# Substitutions in a minibinder against a Streptomycetaceae spore-associated protein

Target, a spore-associated protein from Streptomycetaceae (possibly one domain of it): MSFRTSVRLAALTTVVGAGLLAVPATADAAIAHYTPQSVCGSSYGTRASFNLPGGTSTVYLTYSGSTGKNCVVTIKNSRVGTPTLTGAYITYGDGSGRQQDAGNYSSYAGPVYLYAPGQCIYFGGEDYNSGGWWGEGPGWCG

Starting minibinder, 68 residues: MRLFFESKAFDDREEALEAGLAFAEEQDLPVDPDDEEVMRFIDNPDYVLVIEEIGDTGRFRFTIRRDA

The two are predicted to dock like this:
């Protein structure tokens, strides 16, 4: 089920006539919709998020009381469907224990998980437009 | 300030340094340039801008992180 409003393309209609092609088309392009929960798991609730520069992707930090884990996903807002650099990571507050997923992805990077009870973490992501990995922390310490 | 940043790789230390200083200026985060390997942020003294080699690759990056 899609809630993306960026695809409101009107129907293309071609007039039938000599030398003209009539192409009556109503195209409602279905764009895959991903949420942090659809990637991390249904028990994961968003704790923080931030946009990468230009809003080209959003980085989400989620947590599940059921698993005790943090989960990070970077979800693209631009160039969705075209493989482009996308990355997500999480580390302990001292930089150790890094879990990372990066590649040329069409929709998102991650999920990446870190079990950190009573510990602070950094989390973050990158994309084609970010010039590097952006992150936030230390925080979420418990 | 809760910023953590890791730049892309640069071919040498001077390129990473120049990029790191330009980044700090762009973010309006003044640093103390006295030690060009580890530069403390003037208004956020728990944080540092670090120029470092990436593993043993011969390539360099700048990072922003909390000074442990």
């Amino acid at each position: 089920m899609s809630f993306r409003t960026s695809v409101r393309l009107a129907a293309l209609t071609t007039v039938v006539g000599a030398g003209l092609l009539a192409v009556p088309a109503t195209a409602d392009a279905a764009i895959a919709h991903y949420t942090p929960q659809s990637v991390c798991g249904s028990s994961y609730g968003t704790r923080a998020s931030f946009n990468l520069p230009g809003g080209t992707s959003t980085v989400y930090l989620t947590y599940s009381g059921s698993t005790g884990k943090n989960c990070v996903v970077t979800i693209k807002n631009s160039r969705v469907g075209t493989p482009t650099l996308t990355g997500a990571y999480i580390t302990y507050g001292d930089g150790s224990g890094r879990q990372q997923d990066a590649g040329n992805y069409s929709s998102y990077a991650g999920p990446v998980y870190l079990y950190a009870p009573g510990q602070c973490i950094y989390f973050g992501g990158e994309d084609y437009n970010s010039g590097g990995w952006w992150g936030e922390g230390p925080g979420w310490c418990g | 300030m809760r910023l953590f940043f890791e730049s892309k790789a640069f071919d040498d230390r001077e390129e990473a340094l120049e990029a790191g200083l330009a980044f700090a200026e762009e973010q309006d985060l003044p640093v103390d340039p006295d030690d060009e390997e580890v530069m403390r942020f003037i208004d956020n003294p728990d944080y540092v801008l670090v120029i470092e080699e990436i593993g043993d690759t011969g390539r360099f990056r700048f990072t922003i992180r909390r000074d442990a």

The site centers on the target strand from Trp133 to Glu136, its flanking loops, and nearby Tyr89, Arg98 and Tyr122. The binder's first strand pairs with this strand through backbone hydrogen bonds.

All structures and binding outcomes here are computed predictions, not experimental measurements. Each step is compared with the current lead, initially the starting design.

## Step 1: Y47L

Which is predicted to bind more tightly, the Y47L variant or the current lead?

Result: The current lead. Binder Tyr47, on the third strand, only grazes target Gly137 and Pro138. With leucine, the binder cannot be placed reliably, a loss those light contacts do not explain.

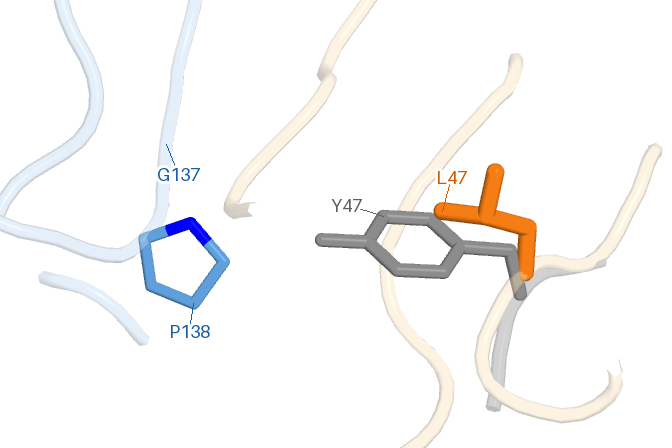
Y47L laid onto the earlier pose, with the old side chain gray, the new one orange, and target Gly137 and Pro138 blue. Throughout, dashed lines are the polar contacts of just the one model drawn; the text goes by what most predictions agree on, which may be fewer bonds.

## Step 2: E6I

Would E6I be expected to bind better or worse than the current lead?

Result: Much worse. Binder Glu6, on the first strand, forms a salt bridge with target Arg98 and both packs against and pairs backbones with target Trp133. Isoleucine yields no dependable pose, plausibly because a hydrocarbon cannot balance the arginine's charge.

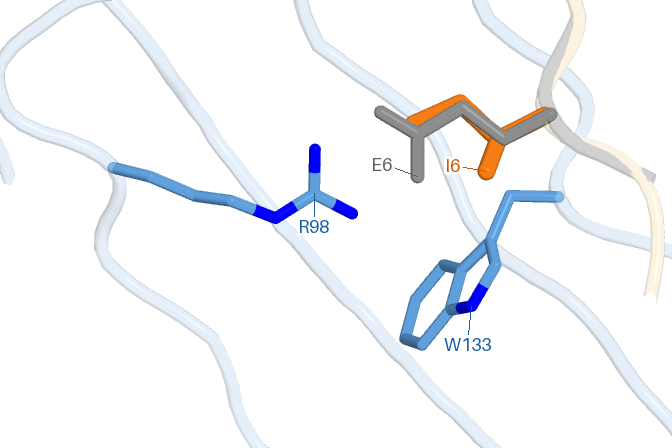
E6I laid onto the earlier pose, beside target Arg98 and Trp133.

## Step 3: F5M

What is the expected binding outcome of F5M relative to the current lead?

Result: Likely greatly impaired. Binder Phe5, on the first strand, rests against target Gly132, Trp133 and Trp134. Methionine leaves the binding mode uncertain, suggesting that a flexible chain cannot replace the flat ring here.

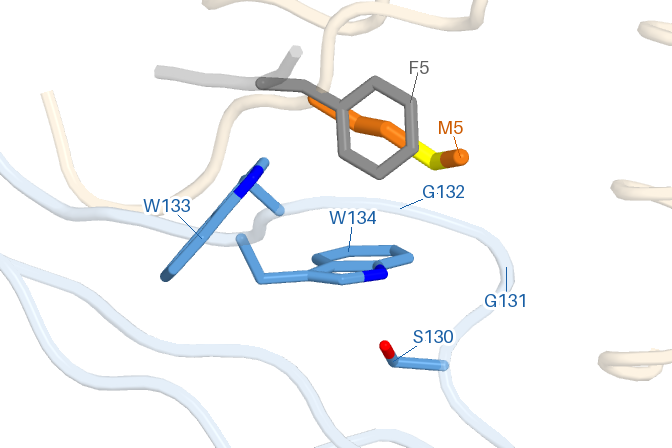
F5M beside target Gly132, Trp133 and Trp134.

## Step 4: R2S

Is R2S a predicted improvement over the current lead?

Result: No, it is a setback. Binder Arg2, in the opening loop, pairs backbones with target Gly137 and lies against it and target Trp140. The serine variant has no reliable placement, perhaps because its short side chain offers less packing surface.

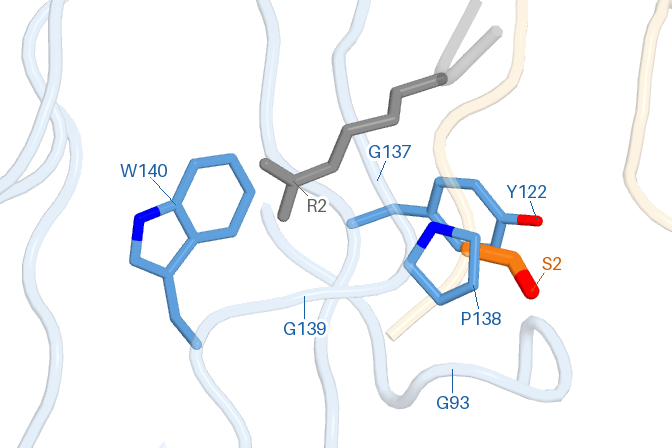
R2S laid onto the earlier pose, near target Gly137, Pro138 and Trp140.

## Step 5: L3F/E6M

Which is modelled to bind more tightly, L3F/E6M or the current lead?

Result: The current lead, by far. Binder Leu3, on the first strand, contacts target Trp134, while binder Glu6 pairs with target Arg98. No trustworthy pose emerges for the variant. Lost charge, added bulk or both could be responsible.

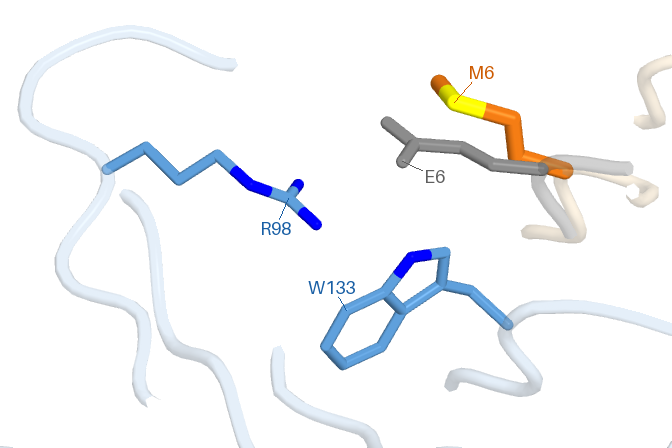
E6M beside target Arg98 and Trp133.

## Step 6: F4H

Would F4H be predicted to bind better or worse than the current lead?

Result: Better, so F4H is carried forward. Binder Phe4, on the first strand, sits against target Tyr89, Tyr122 and Gly135. Histidine keeps the latter two contacts and the backbone bond to Gly135, and now hydrogen-bonds to Tyr89. A smaller, more polar ring may suit these tyrosines.

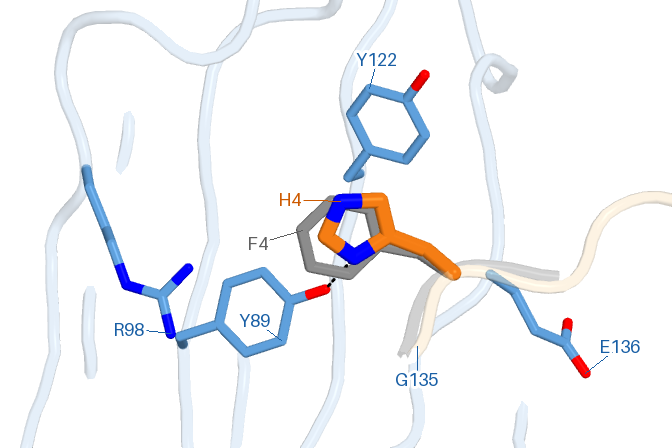
F4H among target Tyr89, Tyr122 and Gly135.

## Step 7: K8Q/R66F

How is K8Q/R66F expected to bind relative to the current lead?

Result: Likely better, and both substitutions are kept. Binder Lys8, in a loop, has a backbone bond to target Gly131, whereas glutamine only brushes target Gly131 and Gly132. On the binder's fourth strand, Phe66 meets target Pro138 as Arg66 did.

The pose shifts, separating binder Arg2 from target Trp140 and breaking binder His4's hydrogen bond to target Tyr89. Aromatic rings often pack well against proline, but neither substitution can be credited alone.

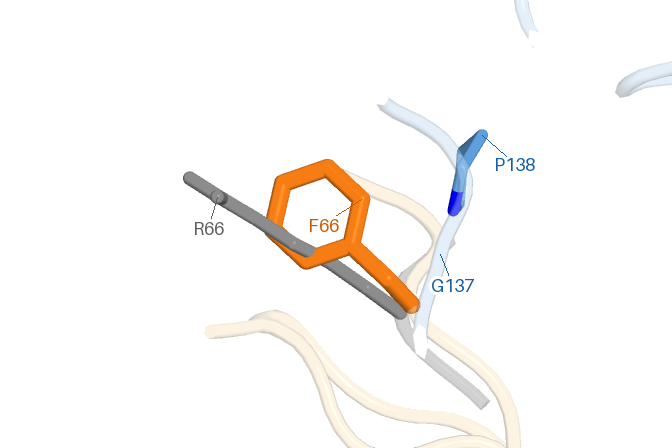
R66F near target Gly137 and Pro138, with the old binder laid onto the new pose.

## Step 8: F5Q

Does F5Q improve on the current lead's predicted binding?

Result: No, it is a large setback. Binder Phe5 now covers the target from Gly131 to Trp134, and with polar glutamine the complex is unresolved. As with methionine, losing the aromatic face is the probable cause.

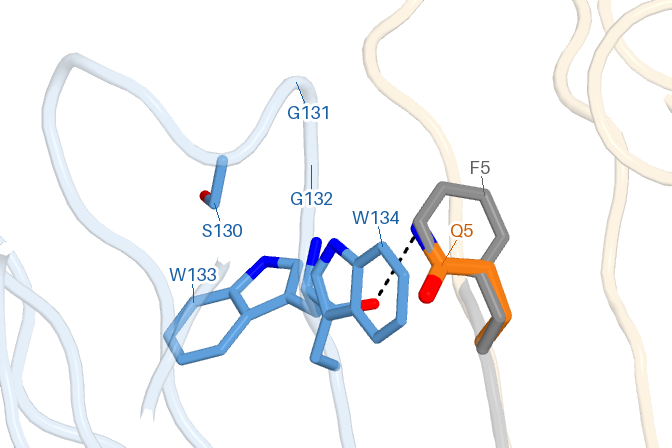
F5Q beside target Gly131, Gly132, Trp133 and Trp134.

## Step 9: L3I

Which has the tighter computed binding, L3I or the current lead?

Result: The current lead, by a wide margin. Binder Leu3 packs against target Trp134, but isoleucine merely skims target Gly135. The binder shifts, and its Arg2, His4 and Gln8 gain contacts with target Trp140, Tyr89 and Gly131, respectively, without compensating. Branching next to the backbone may fit poorly here.

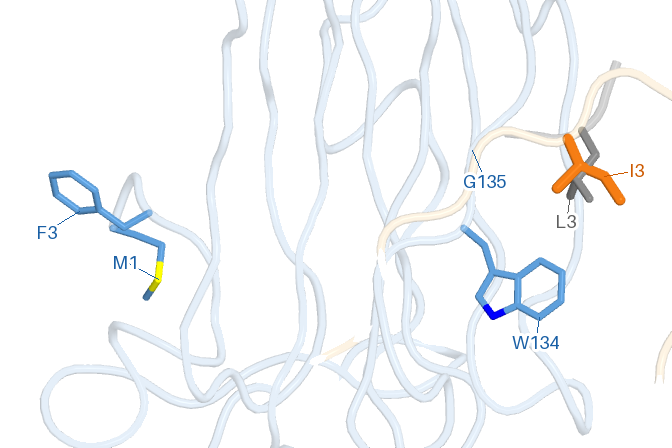
L3I near target Met1, Phe3, Trp134 and Gly135.

## Step 10: L3I/A22Q

Would L3I/A22Q be expected to bind better or worse than the current lead?

Result: Worse. Binder Ile3 again loses target Trp134, and position 22, on the binder's first helix, has no stable target contact before or after. Among other changes in the shifted pose, binder Tyr47 gains a hydrogen bond to target Gly137, while binder Arg2 loses one to target Pro138.

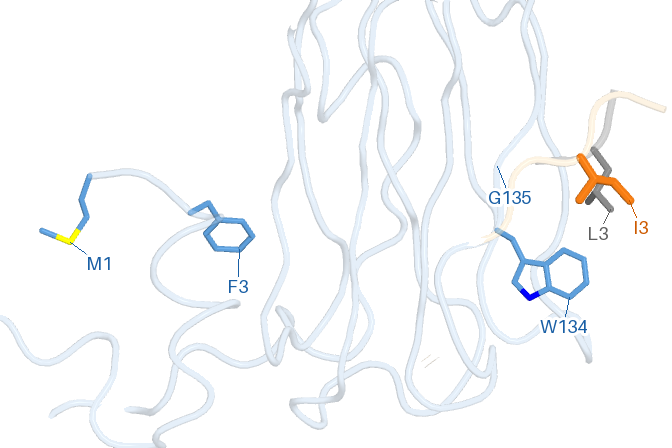
L3I, from L3I/A22Q, near target Trp134 and Gly135.

## Step 11: L3I/Q27S

What binding outcome is expected for L3I/Q27S against the current lead?

Result: Likely impaired. Binder Ile3 retains the contact with target Trp134 this time, and binder helix position 27 makes no lasting contact as either residue. The pose moves, and binder Arg2 loses its hydrogen bond to target Pro138. Simply touching Trp134 seems insufficient.

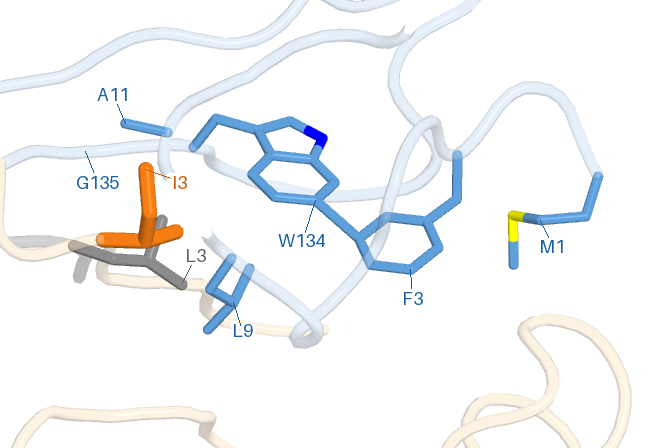
L3I, from L3I/Q27S, near target Leu9, Ala11 and Trp134.

## Step 12: L3G/E26F

Is L3G/E26F a predicted improvement over the current lead?

Result: No, it falls far behind. Binder Gly3 gives up packing with target Trp134 and gains a backbone bond to target Met1. On the binder's first helix, Phe26 grazes target Arg4, where Glu26 had no persistent contact. Removing leucine's side chain probably hurts, though the two effects are not separated.

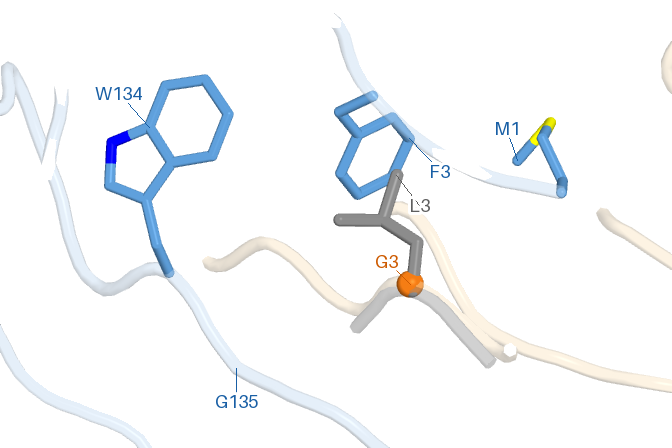
L3G near target Met1 and Trp134.

## Step 13: H4Y

Which is predicted to bind more tightly, H4Y or the current lead?

Result: The current lead, by far. Binder Tyr4 keeps histidine's contacts with target Tyr122 and Gly135 and adds packing against target Tyr89. The pose shifts: binder Arg2 reaches target Trp140 but loses its bond to Pro138, and binder Tyr47 bonds to target Gly137. The larger ring may be hard to accommodate.

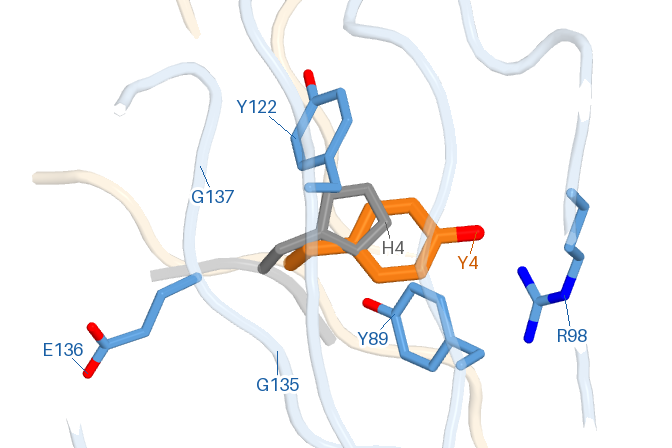
H4Y among target Tyr89, Tyr122 and Gly135.

## Step 14: E6M/F23H

Would E6M/F23H be expected to bind better or worse than the current lead?

Result: Much worse. Methionine removes the charge that pairs binder Glu6 with target Arg98, while binder Phe23, on the first helix, has no consistent target contact in the lead. The variant cannot be positioned with confidence. The missing salt bridge is the likelier cause, although F23H is not tested alone.

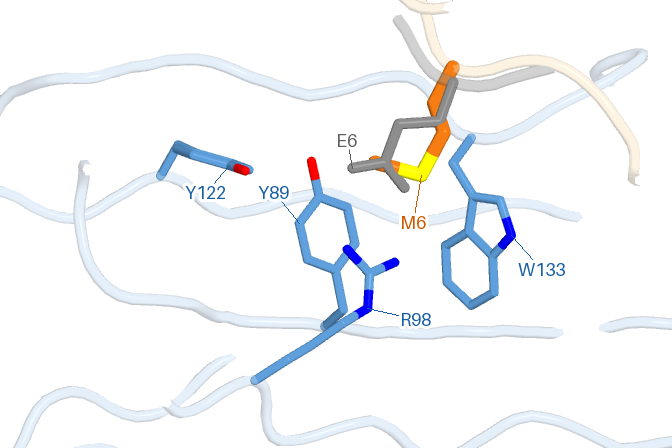
E6M laid onto the earlier pose, near target Arg98 and Trp133.

## Step 15: Q8Y

What is the expected binding outcome of Q8Y relative to the current lead?

Result: Likely improved, so Q8Y is kept. Binder Gln8 only skims target Gly131 and Gly132. Tyrosine packs against both, plus target Trp133 and Glu126, and hydrogen-bonds to Glu126. Its broad ring and polar tip appear to suit a glycine-rich surface bordered by an acid.

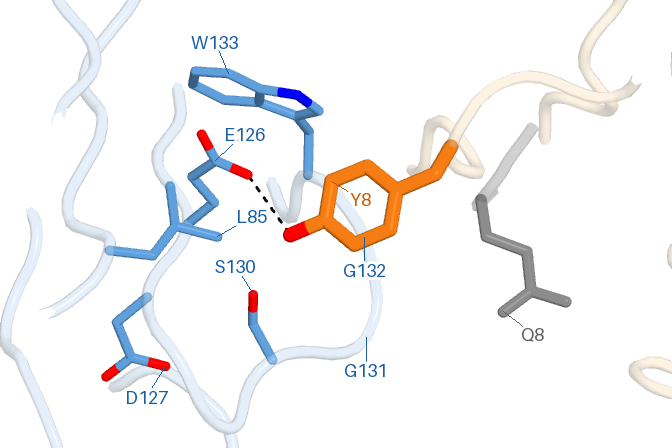
Q8Y beside target Glu126, Gly131, Gly132 and Trp133.

## Step 16: H4F

Does H4F improve on the current lead's predicted binding?

Result: No, it is a large step backward. Binder Phe4 preserves histidine's contacts and adds packing with target Tyr89, while binder Arg2 loses packing with target Pro138. The lead's His4 has no hydrogen bond to Tyr89, so its advantage more plausibly comes from size or polarity.

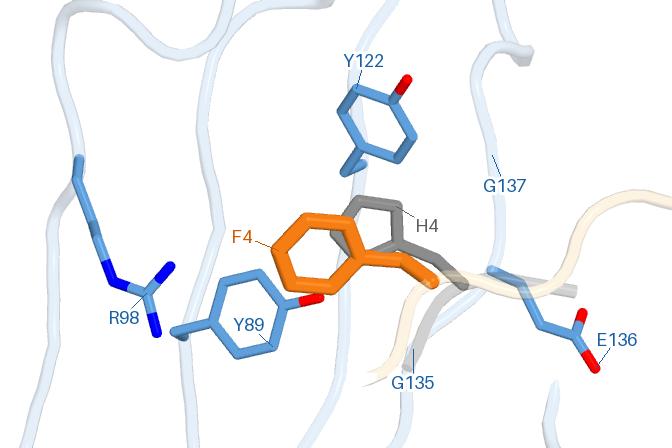
H4F among target Tyr89, Tyr122 and Gly135.

## The final design

The best design carries F4H/K8Y/R66F, with position 8 reached through glutamine. It is predicted to bind far better than the start, and its interface is confidently modelled.

Final sequence: MRLHFESYAFDDREEALEAGLAFAEEQDLPVDPDDEEVMRFIDNPDYVLVIEEIGDTGRFRFTIRFDA

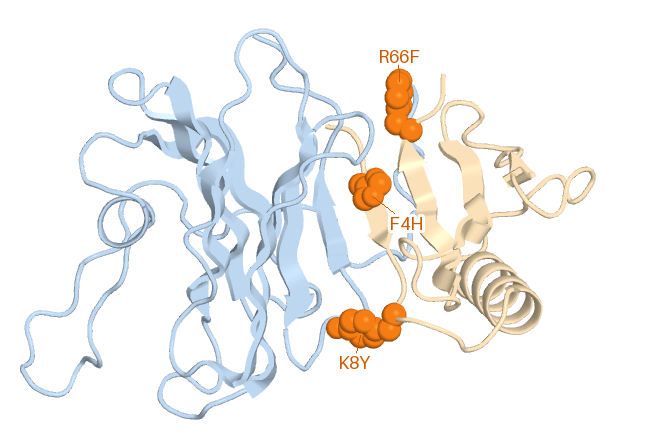
The final complex, with the target pale blue, the binder pale orange, and the F4H/K8Y/R66F side chains as orange spheres.

## What this target wants from a binder

The predictions favor a binder whose opening residues pair backbones with target Trp133, Gly135 and Gly137. Along that binder segment, they prefer leucine at 3 against target Trp134, compact histidine at 4 by target Tyr122, phenylalanine at 5 over target Gly132 to Trp134, and glutamate at 6 opposite target Arg98. Tyrosine at 8 extends the interface to target Glu126. Binder Arg2 and Phe66 meet target Pro138, though Phe66's own contribution is untested.

The predictions disfavor shortening binder Arg2 to serine, isoleucine at 3, larger rings at 4, losing the ring at 5 or 47, and removing the charge at 6.